# Substitutions in a minibinder against a universal stress protein

The target is a universal stress family protein from Bacillota, and the sequence used here may be a single domain of it.

Target sequence: MKKIVLAFDGSTHAVNAVNEAKKLMQGFPGVSLTILEVLDIAKAKDQALDLSKNYEERKNVRIDEVKQQLAGLVDTFEVSILIGDPASEIIKHVKKNNYDLLIMGSRGLNILQEFVMGSVSHKVMKYVPIPVLIVK

The site combines a loop, its flanking helices and neighbouring strands, offering hydrophobic side chains and exposed backbone with charged residues around them. The binder is a helical protein of 93 residues.

Starting design: SDRKVYKELNKKVEKFMKQPVTLKLLEDLSKATTEAAKKVDNDELKYSAAQHEILYDKVKKASEKGILVSEKNKNDARKQQNRLKKLLDRELA

Modelled complex:
């Protein structure tokens, strides 16, 4: 176990997933953690209306927010920001990189029904070629 | 190839930058940027395409109410064009 990627959306579910990843990483000294967030273009149209920020400014602001949100939870990690459909971009990123494990929050399996996994998590599990850990 | 896509878009952007900002220019620029963003895997270009589309939609809605392209929207269009040009210059360097 050398490289872990965690799909992060800033929610309390995602923060809970980071806490569980920290516990897991204690069993694998020297393991790296990448925090991956996908900015959803379809949902971000109103948010992208802030025409005062260029791409690098938008990305850097979000990286800093994630680092601030996760300060004190995890000591060393990288943040990677992608733009697009969350499921598609996560699958593509994992296929392009040599990760050993993908960690995801359940994204509130109780949002619609208690036993229904979120559509992103379901699609990712179907197509990602590495082990996936879902954290409730 | 990705380089061919960037070259074709760059040619259009240079032409657009020499024209006054009209609803038609915003439409054409939005379409060209969106088409290019579908052909290459470049997150900065995807972001640029989204911003161009949002500005076009905003100005289109105002035009449907008889409102002319504001000076603010013209300035925003030029900022977007300058950012896109810088992106293309880097990819074609």

All structures and outcomes here are computed rather than measured, so every effect on binding is a prediction.

At the start, the binder engages mainly through helix 3. Its Y47 lies against target N54, Y55, R58 and I83, while its A50, Q51 and I54 meet the target between I41 and K53. Salt bridges join binder D41 to target K92 and K96, binder K46 to target E89, and binder E53 to target K45. Helix 4 reaches the target loop through binder D76 and R83.

## Step 1: D to L at position 43, Y to H at position 47

Here is what L43 and H47 do to this binder: they lower predicted affinity sharply. Binder D43 and Y47 both rest on target Y55 and I83, and each hydrogen-bonds to target backbone. The variant cannot be placed reliably, so I can only infer that leucine's lack of a polar group and histidine's smaller ring serve this patch poorly. The starting design stays.

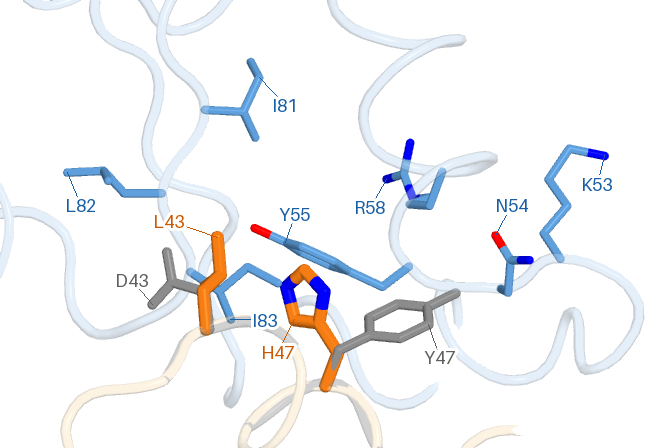
Y to H at position 47 and D to L at position 43 on the earlier pose, with old side chains gray, new ones orange, and target residues including Y55, R58 and I83 blue. Dashes in these pictures mark polar contacts in a single prediction; a bond that most other predictions lack is treated as absent in the text.

## Step 2: A to L at position 50, R to D at position 83

Modelled against the target, the variant with L50 and D83 gains affinity. Binder A50 touches only target I41, whereas leucine reaches target A44, K45 and L49, plausibly filling hydrophobic space that a methyl group leaves open. Binder D83 gives up the arginine's hydrogen bonds to the backbone of target L51 and S52 and only grazes N54. The leucine looks the likelier contributor, but the two are not separated. Both carry forward.

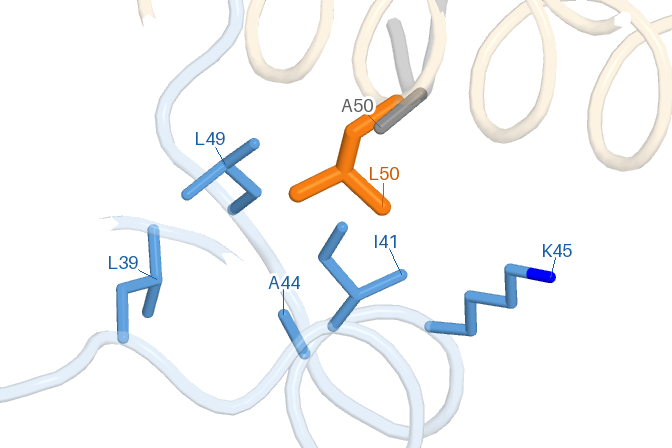
A to L at position 50, with target L39, I41, A44, K45 and L49.

## Step 3: D to Q at position 43, Q to R at position 51

Introduced into the best design so far, Q43 and R51 are a large improvement for predicted binding. Binder D43 holds a negative charge near target E89. Glutamine replaces that likely repulsion with a hydrogen bond, and also bonds to the backbone of target I83 and lies against Y55 and L82. Binder R51 stays on target L51, with backbone hydrogen bonding moving from target K53 to L51 and S52. Both substitutions are kept, and they share the credit.

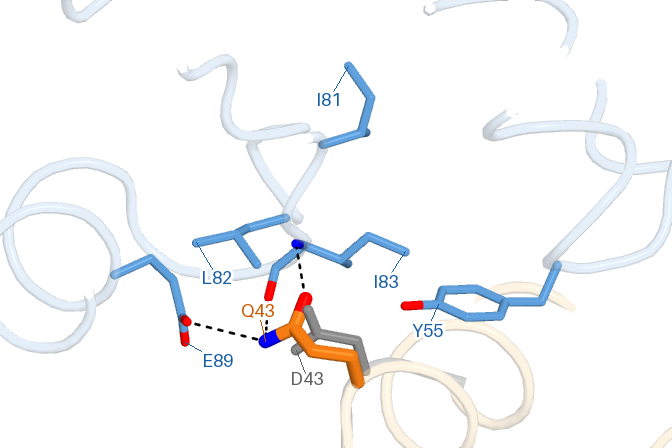
D to Q at position 43, with target Y55, L82, I83 and E89.

## Step 4: E to P at position 44, Y to A at position 47

The model says P44 and A47 greatly weaken the interface. No dependable pose emerges. Alanine removes a ring that contacts target L51, N54, Y55, R58 and I83, and proline, replacing a glutamate beside target Y55, may disturb helix 3. Either could be enough, and neither is kept.

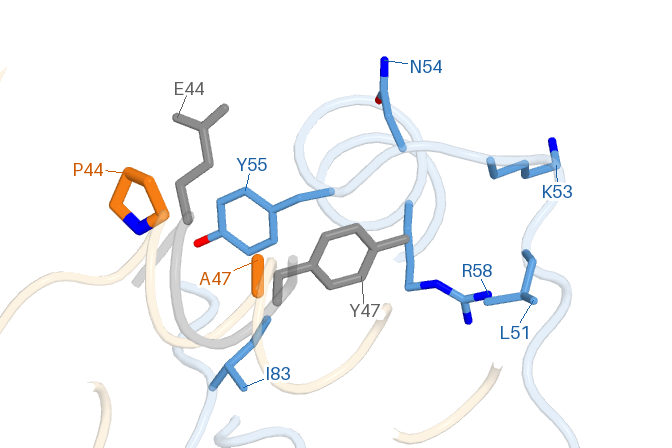
Y to A at position 47 and E to P at position 44, with target N54, Y55, R58 and I83.

## Step 5: L to I at position 50, D to M at position 83

With I50 and M83 on the binder, predicted affinity falls far below the best design so far. Binder L50 here spans target I41, A44, K45 and L51, while isoleucine retains only K45. Branching nearer the backbone may keep the same bulk from reaching that surface. Binder M83 lies more fully against target N54 than aspartate does, but binder Y47 loses its hydrogen bond to target K53. The pair is dropped.

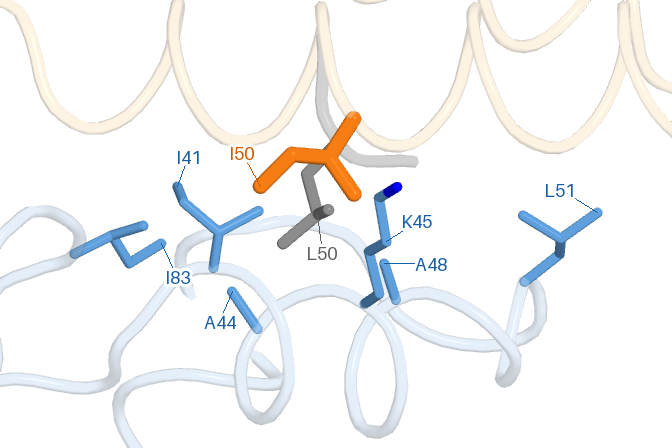
L to I at position 50, with target I41, A44, K45 and L51.

## Step 6: E to I at position 44, I to K at position 54

What I44 and K54 do is cut predicted affinity steeply. Binder position 44 touches target Y55 either way. The clearer change is at 54, where isoleucine covers target A44, K45, A48 and L51 and lysine keeps only L51. I suspect the lost hydrophobic cover, perhaps compounded by a positive charge near target K45. Neither substitution stays.

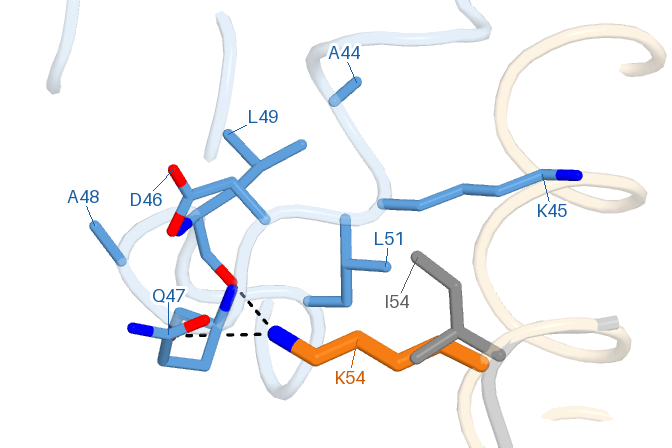
I to K at position 54, with target A44, K45, A48 and L51.

## Step 7: E to M at position 44, Y to T at position 47

Assessed against the target, the variant with M44 and T47 shows a large loss in computed affinity. It finds no well-defined binding position and is set aside. Threonine has a hydroxyl but is probably too short to replace the tyrosine against target Y55, R58 and I83. The methionine's share is unknown.

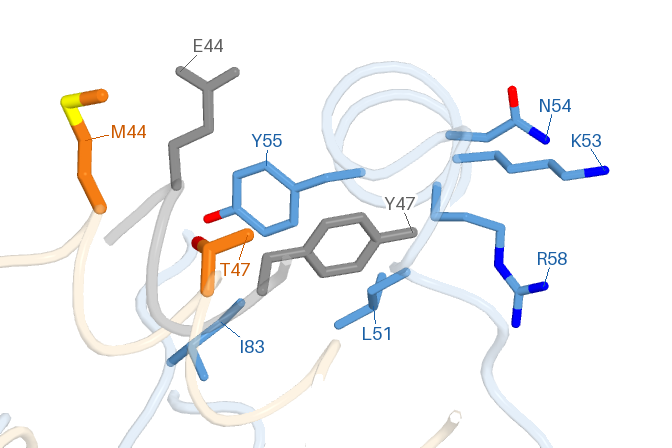
Y to T at position 47 and E to M at position 44, with target N54, Y55, R58 and I83.

## Step 8: R to Q at position 51, D to L at position 76

Introduced together, Q51 and L76 are an improvement for predicted binding. Binder position 51 returns to glutamine, still on target L51 and again bonded to the backbone of target K53. Binder D76 has no lasting contact at this stage, whereas leucine settles on target L51 and S52. A nonpolar partner should suit that loop leucine better than a carboxylate, though the pairing leaves this an inference. Both carry forward.

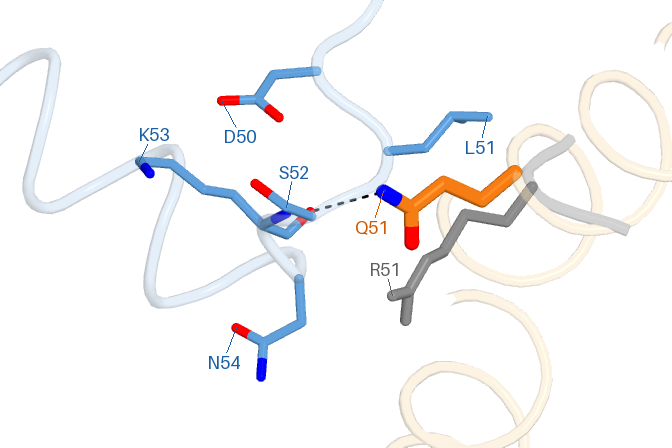
R to Q at position 51, with the target loop from D50 to N54.

## Step 9: D to L at position 41, E to A at position 53

According to the model, L41 and A53 weaken the interface severely. Binder D41 pairs with target K92 and K96, and binder E53 with target K45, and neither replacement can form a salt bridge. Lost charge complementarity is the natural reading, although there is no trustworthy pose to check it against. Both acids stay.

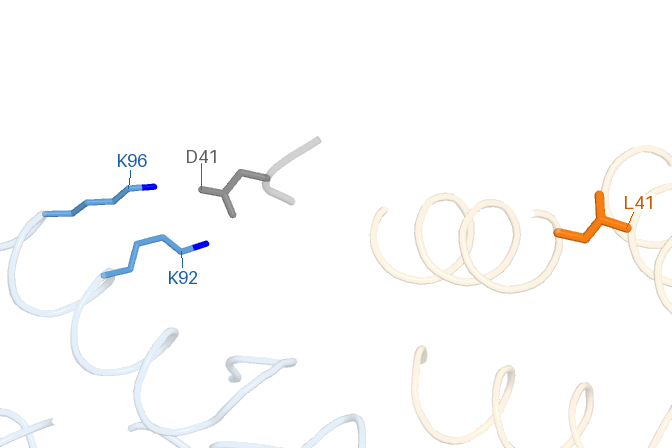
D to L at position 41, laid onto the earlier pose, with target K92 and K96.

## Step 10: Q to I at position 43, Y to V at position 47

With I43 and V47, expected affinity is much lower than in the best design so far. The binder's placement becomes uncertain. Isoleucine cannot supply the glutamine's hydrogen bonds to target I83 and E89, and valine probably cannot cover what the tyrosine does, now including target L39. Both are also beta-branched, which helices tend to disfavor. The pair is discarded.

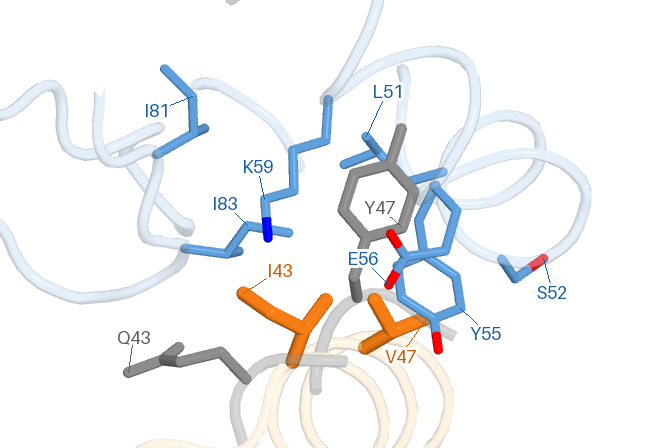
Y to V at position 47 and Q to I at position 43, with target L51, Y55, I81 and I83.

## Step 11: K to R at position 46, E to D at position 53

Here is the effect of R46 and D53: they lower predicted affinity markedly. Binder R46 keeps the lysine's salt bridge to target E89, its contact with I83 and its proximity to the like-charged K92, and adds a hydrogen bond to the I83 backbone. Binder D53 still pairs with target K45 but no longer lies against it. These modest changes do not explain so large a loss. Neither substitution is kept.

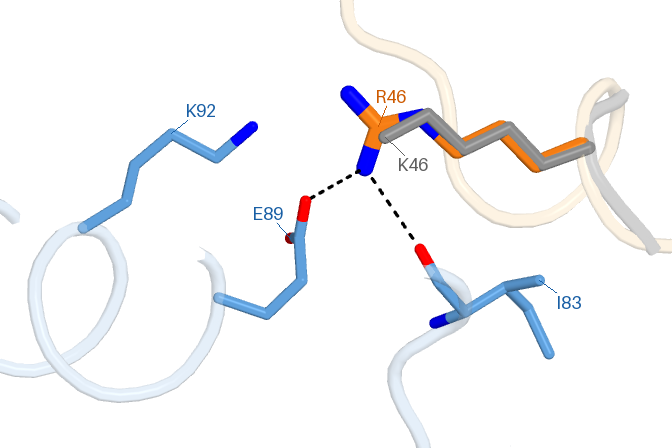
K to R at position 46, with target I83, E89 and K92.

## Step 12: D to W at position 41, Q to A at position 80

Modelled against the target, the variant with W41 and A80 suffers a large loss in affinity. Tryptophan leans on target E89 and K92 but forfeits the salt bridges to K92 and K96. The binder shifts, its Y47 leaving target L39 and its L50 leaving target A44. Since binder Q80 only brushes target L51, I suspect position 41. The pair is dropped.

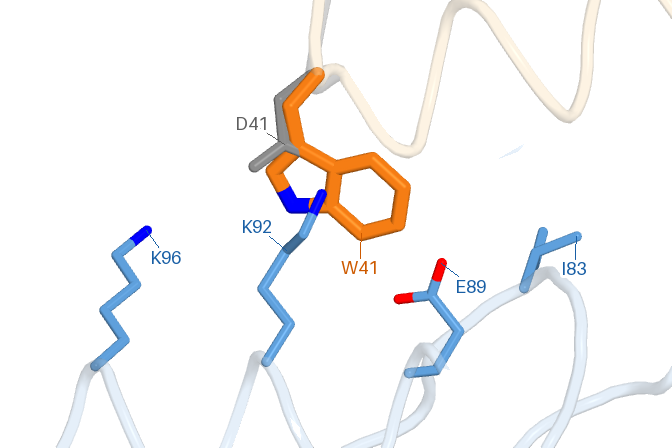
D to W at position 41, with target I83, E89, K92 and K96.

## Step 13: E to D at position 53, Q to N at position 80

Introduced into this binder, D53 and N80 are roughly neutral for predicted binding. The shorter acid again holds its salt bridge to target K45, and asparagine, like glutamine, hardly meets target L51. That aspartate is tolerated here points to binder R46 as the likelier cause of the loss in step 11. The best design so far is unchanged.

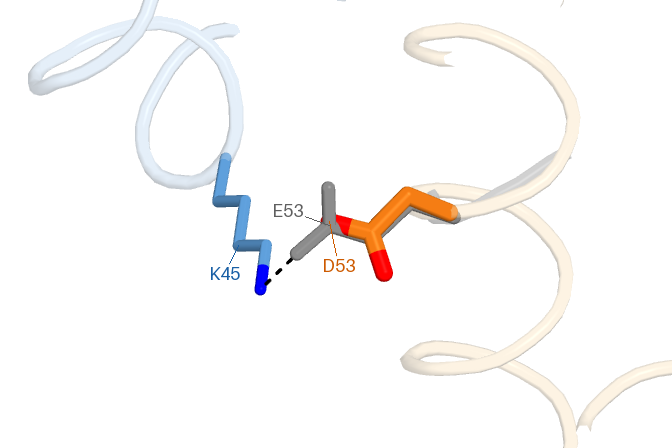
E to D at position 53, with target K45.

## Step 14: Q to R at position 43, Y to V at position 47

The model has R43 and V47 weakening the interface greatly. Arginine could in principle pair with target E89, but no reliable pose supports that. As in step 10, valine removes the ring lying against target Y55, R58 and I83, which may be the common cause. Neither is retained.

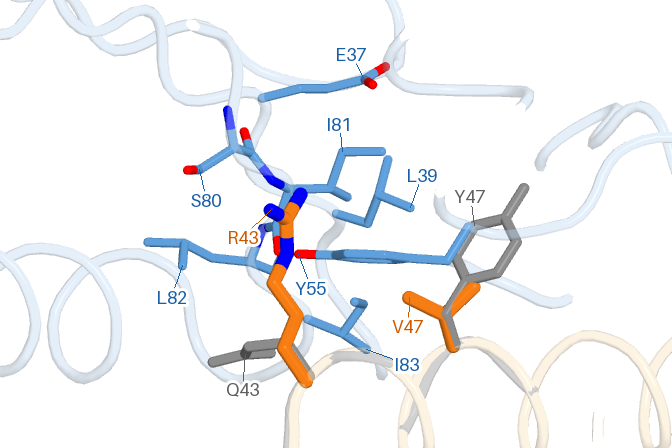
Y to V at position 47 and Q to R at position 43, laid onto the earlier pose, with target L39, Y55, L82 and I83.

## Step 15: Q to W at position 43, Y to L at position 47

With W43 and L47 on the binder, computed affinity drops far below the best design so far. Again the complex has no settled arrangement. Leucine is hydrophobic and suits a helix, but lacks tyrosine's flat face, while tryptophan may crowd the spot where glutamine bonds to target I83 and E89. The pair is set aside.

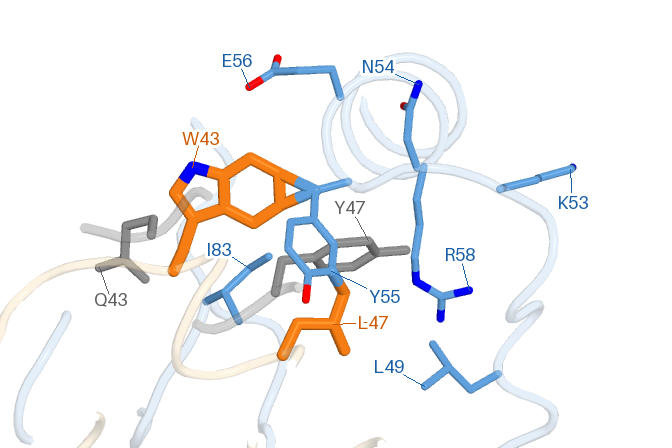
Y to L at position 47 and Q to W at position 43, with target N54, Y55, R58 and I83.

## Step 16: L to A at position 29, Q to A at position 43

What A29 and A43 do to this binder is lower its predicted affinity. Binder A43 still touches target Y55 but loses L82 and the hydrogen bonds to I83 and E89. The salt bridge from binder K46 to target E89 also disappears. This fits a useful role for the glutamine, though binder L29, in helix 2 with no persistent target contact, could matter through the fold. Neither alanine is kept.

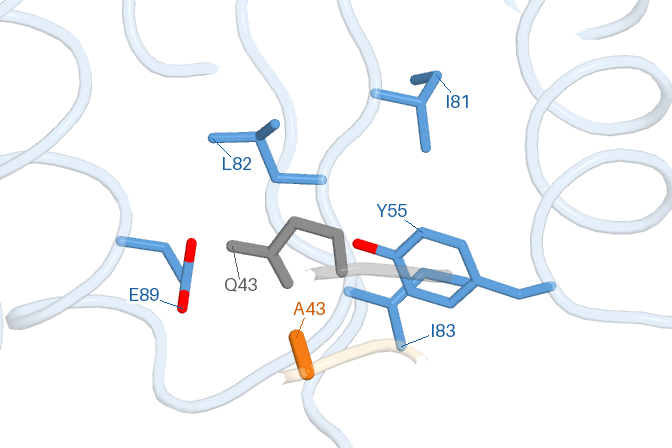
Q to A at position 43, with target Y55, L82, I83 and E89.

## Step 17: E to L at position 44, D to L at position 83

Assessed against the target, the variant with L44 and L83 shows a large predicted loss in affinity. The leucines keep the contacts with target Y55 and N54, respectively, and remove like charges near target E56 and E57. However, the hydrogen bond from binder D83 to target N54 goes, as does the salt bridge from binder K79 to target E57. Those losses may explain only part of the drop. The pair is discarded.

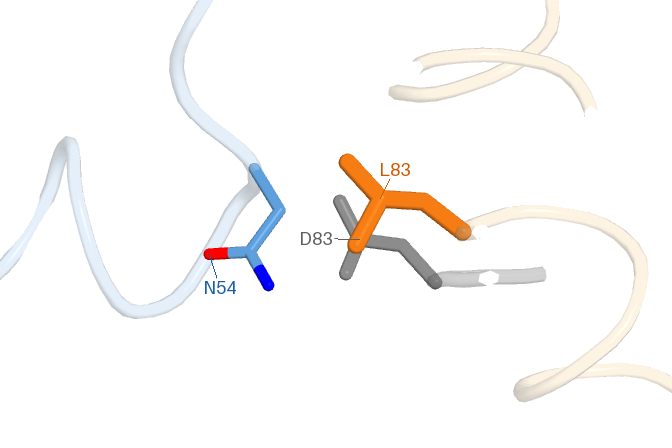
D to L at position 83, with target N54.

## The resulting design

The best design overall is the one from step 8, predicted to bind far better than the start and with a confidently modelled interface. It carries D to Q at position 43, A to L at position 50, D to L at position 76 and R to D at position 83. Position 51 is back to glutamine.

Final design: SDRKVYKELNKKVEKFMKQPVTLKLLEDLSKATTEAAKKVDNQELKYSALQHEILYDKVKKASEKGILVSEKNKNLARKQQNDLKKLLDRELA

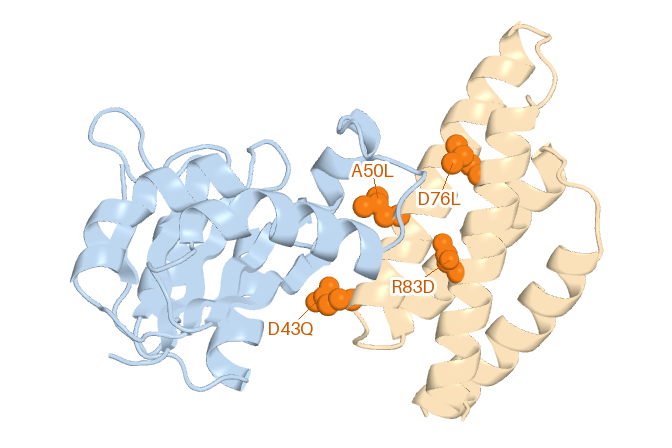
The whole final complex, with the target pale blue, the binder pale orange and side chains that differ from the start as orange spheres.

## What this target wants from a binder

The predictions favor a tyrosine at binder position 47, set against target L39, N54, Y55, R58 and I83. Every variant replacing it fares far worse, although each carries a second substitution. Beside it, they favor a neutral hydrogen-bonding side chain at 43, where glutamine engages target E89 and the backbone of I83.

Around target L49 and L51, the preference is for aliphatic side chains: binder L50, I54 and L76. Binder Q51 adds a hydrogen bond to the loop backbone, a role arginine can also fill. Farther out, the models favor matched charges, with binder D41 facing target K92 and K96, binder K46 facing target E89, and either acid at 53 facing target K45.

The predictions argue against a smaller residue at 47, isoleucine at 50, lysine at 54, arginine at 46, and nonpolar replacements for the acids at 41, 44, 53 and 83. Because substitutions come in pairs throughout, each of these cautions is an inference, and the best supported is to keep the tyrosine at 47.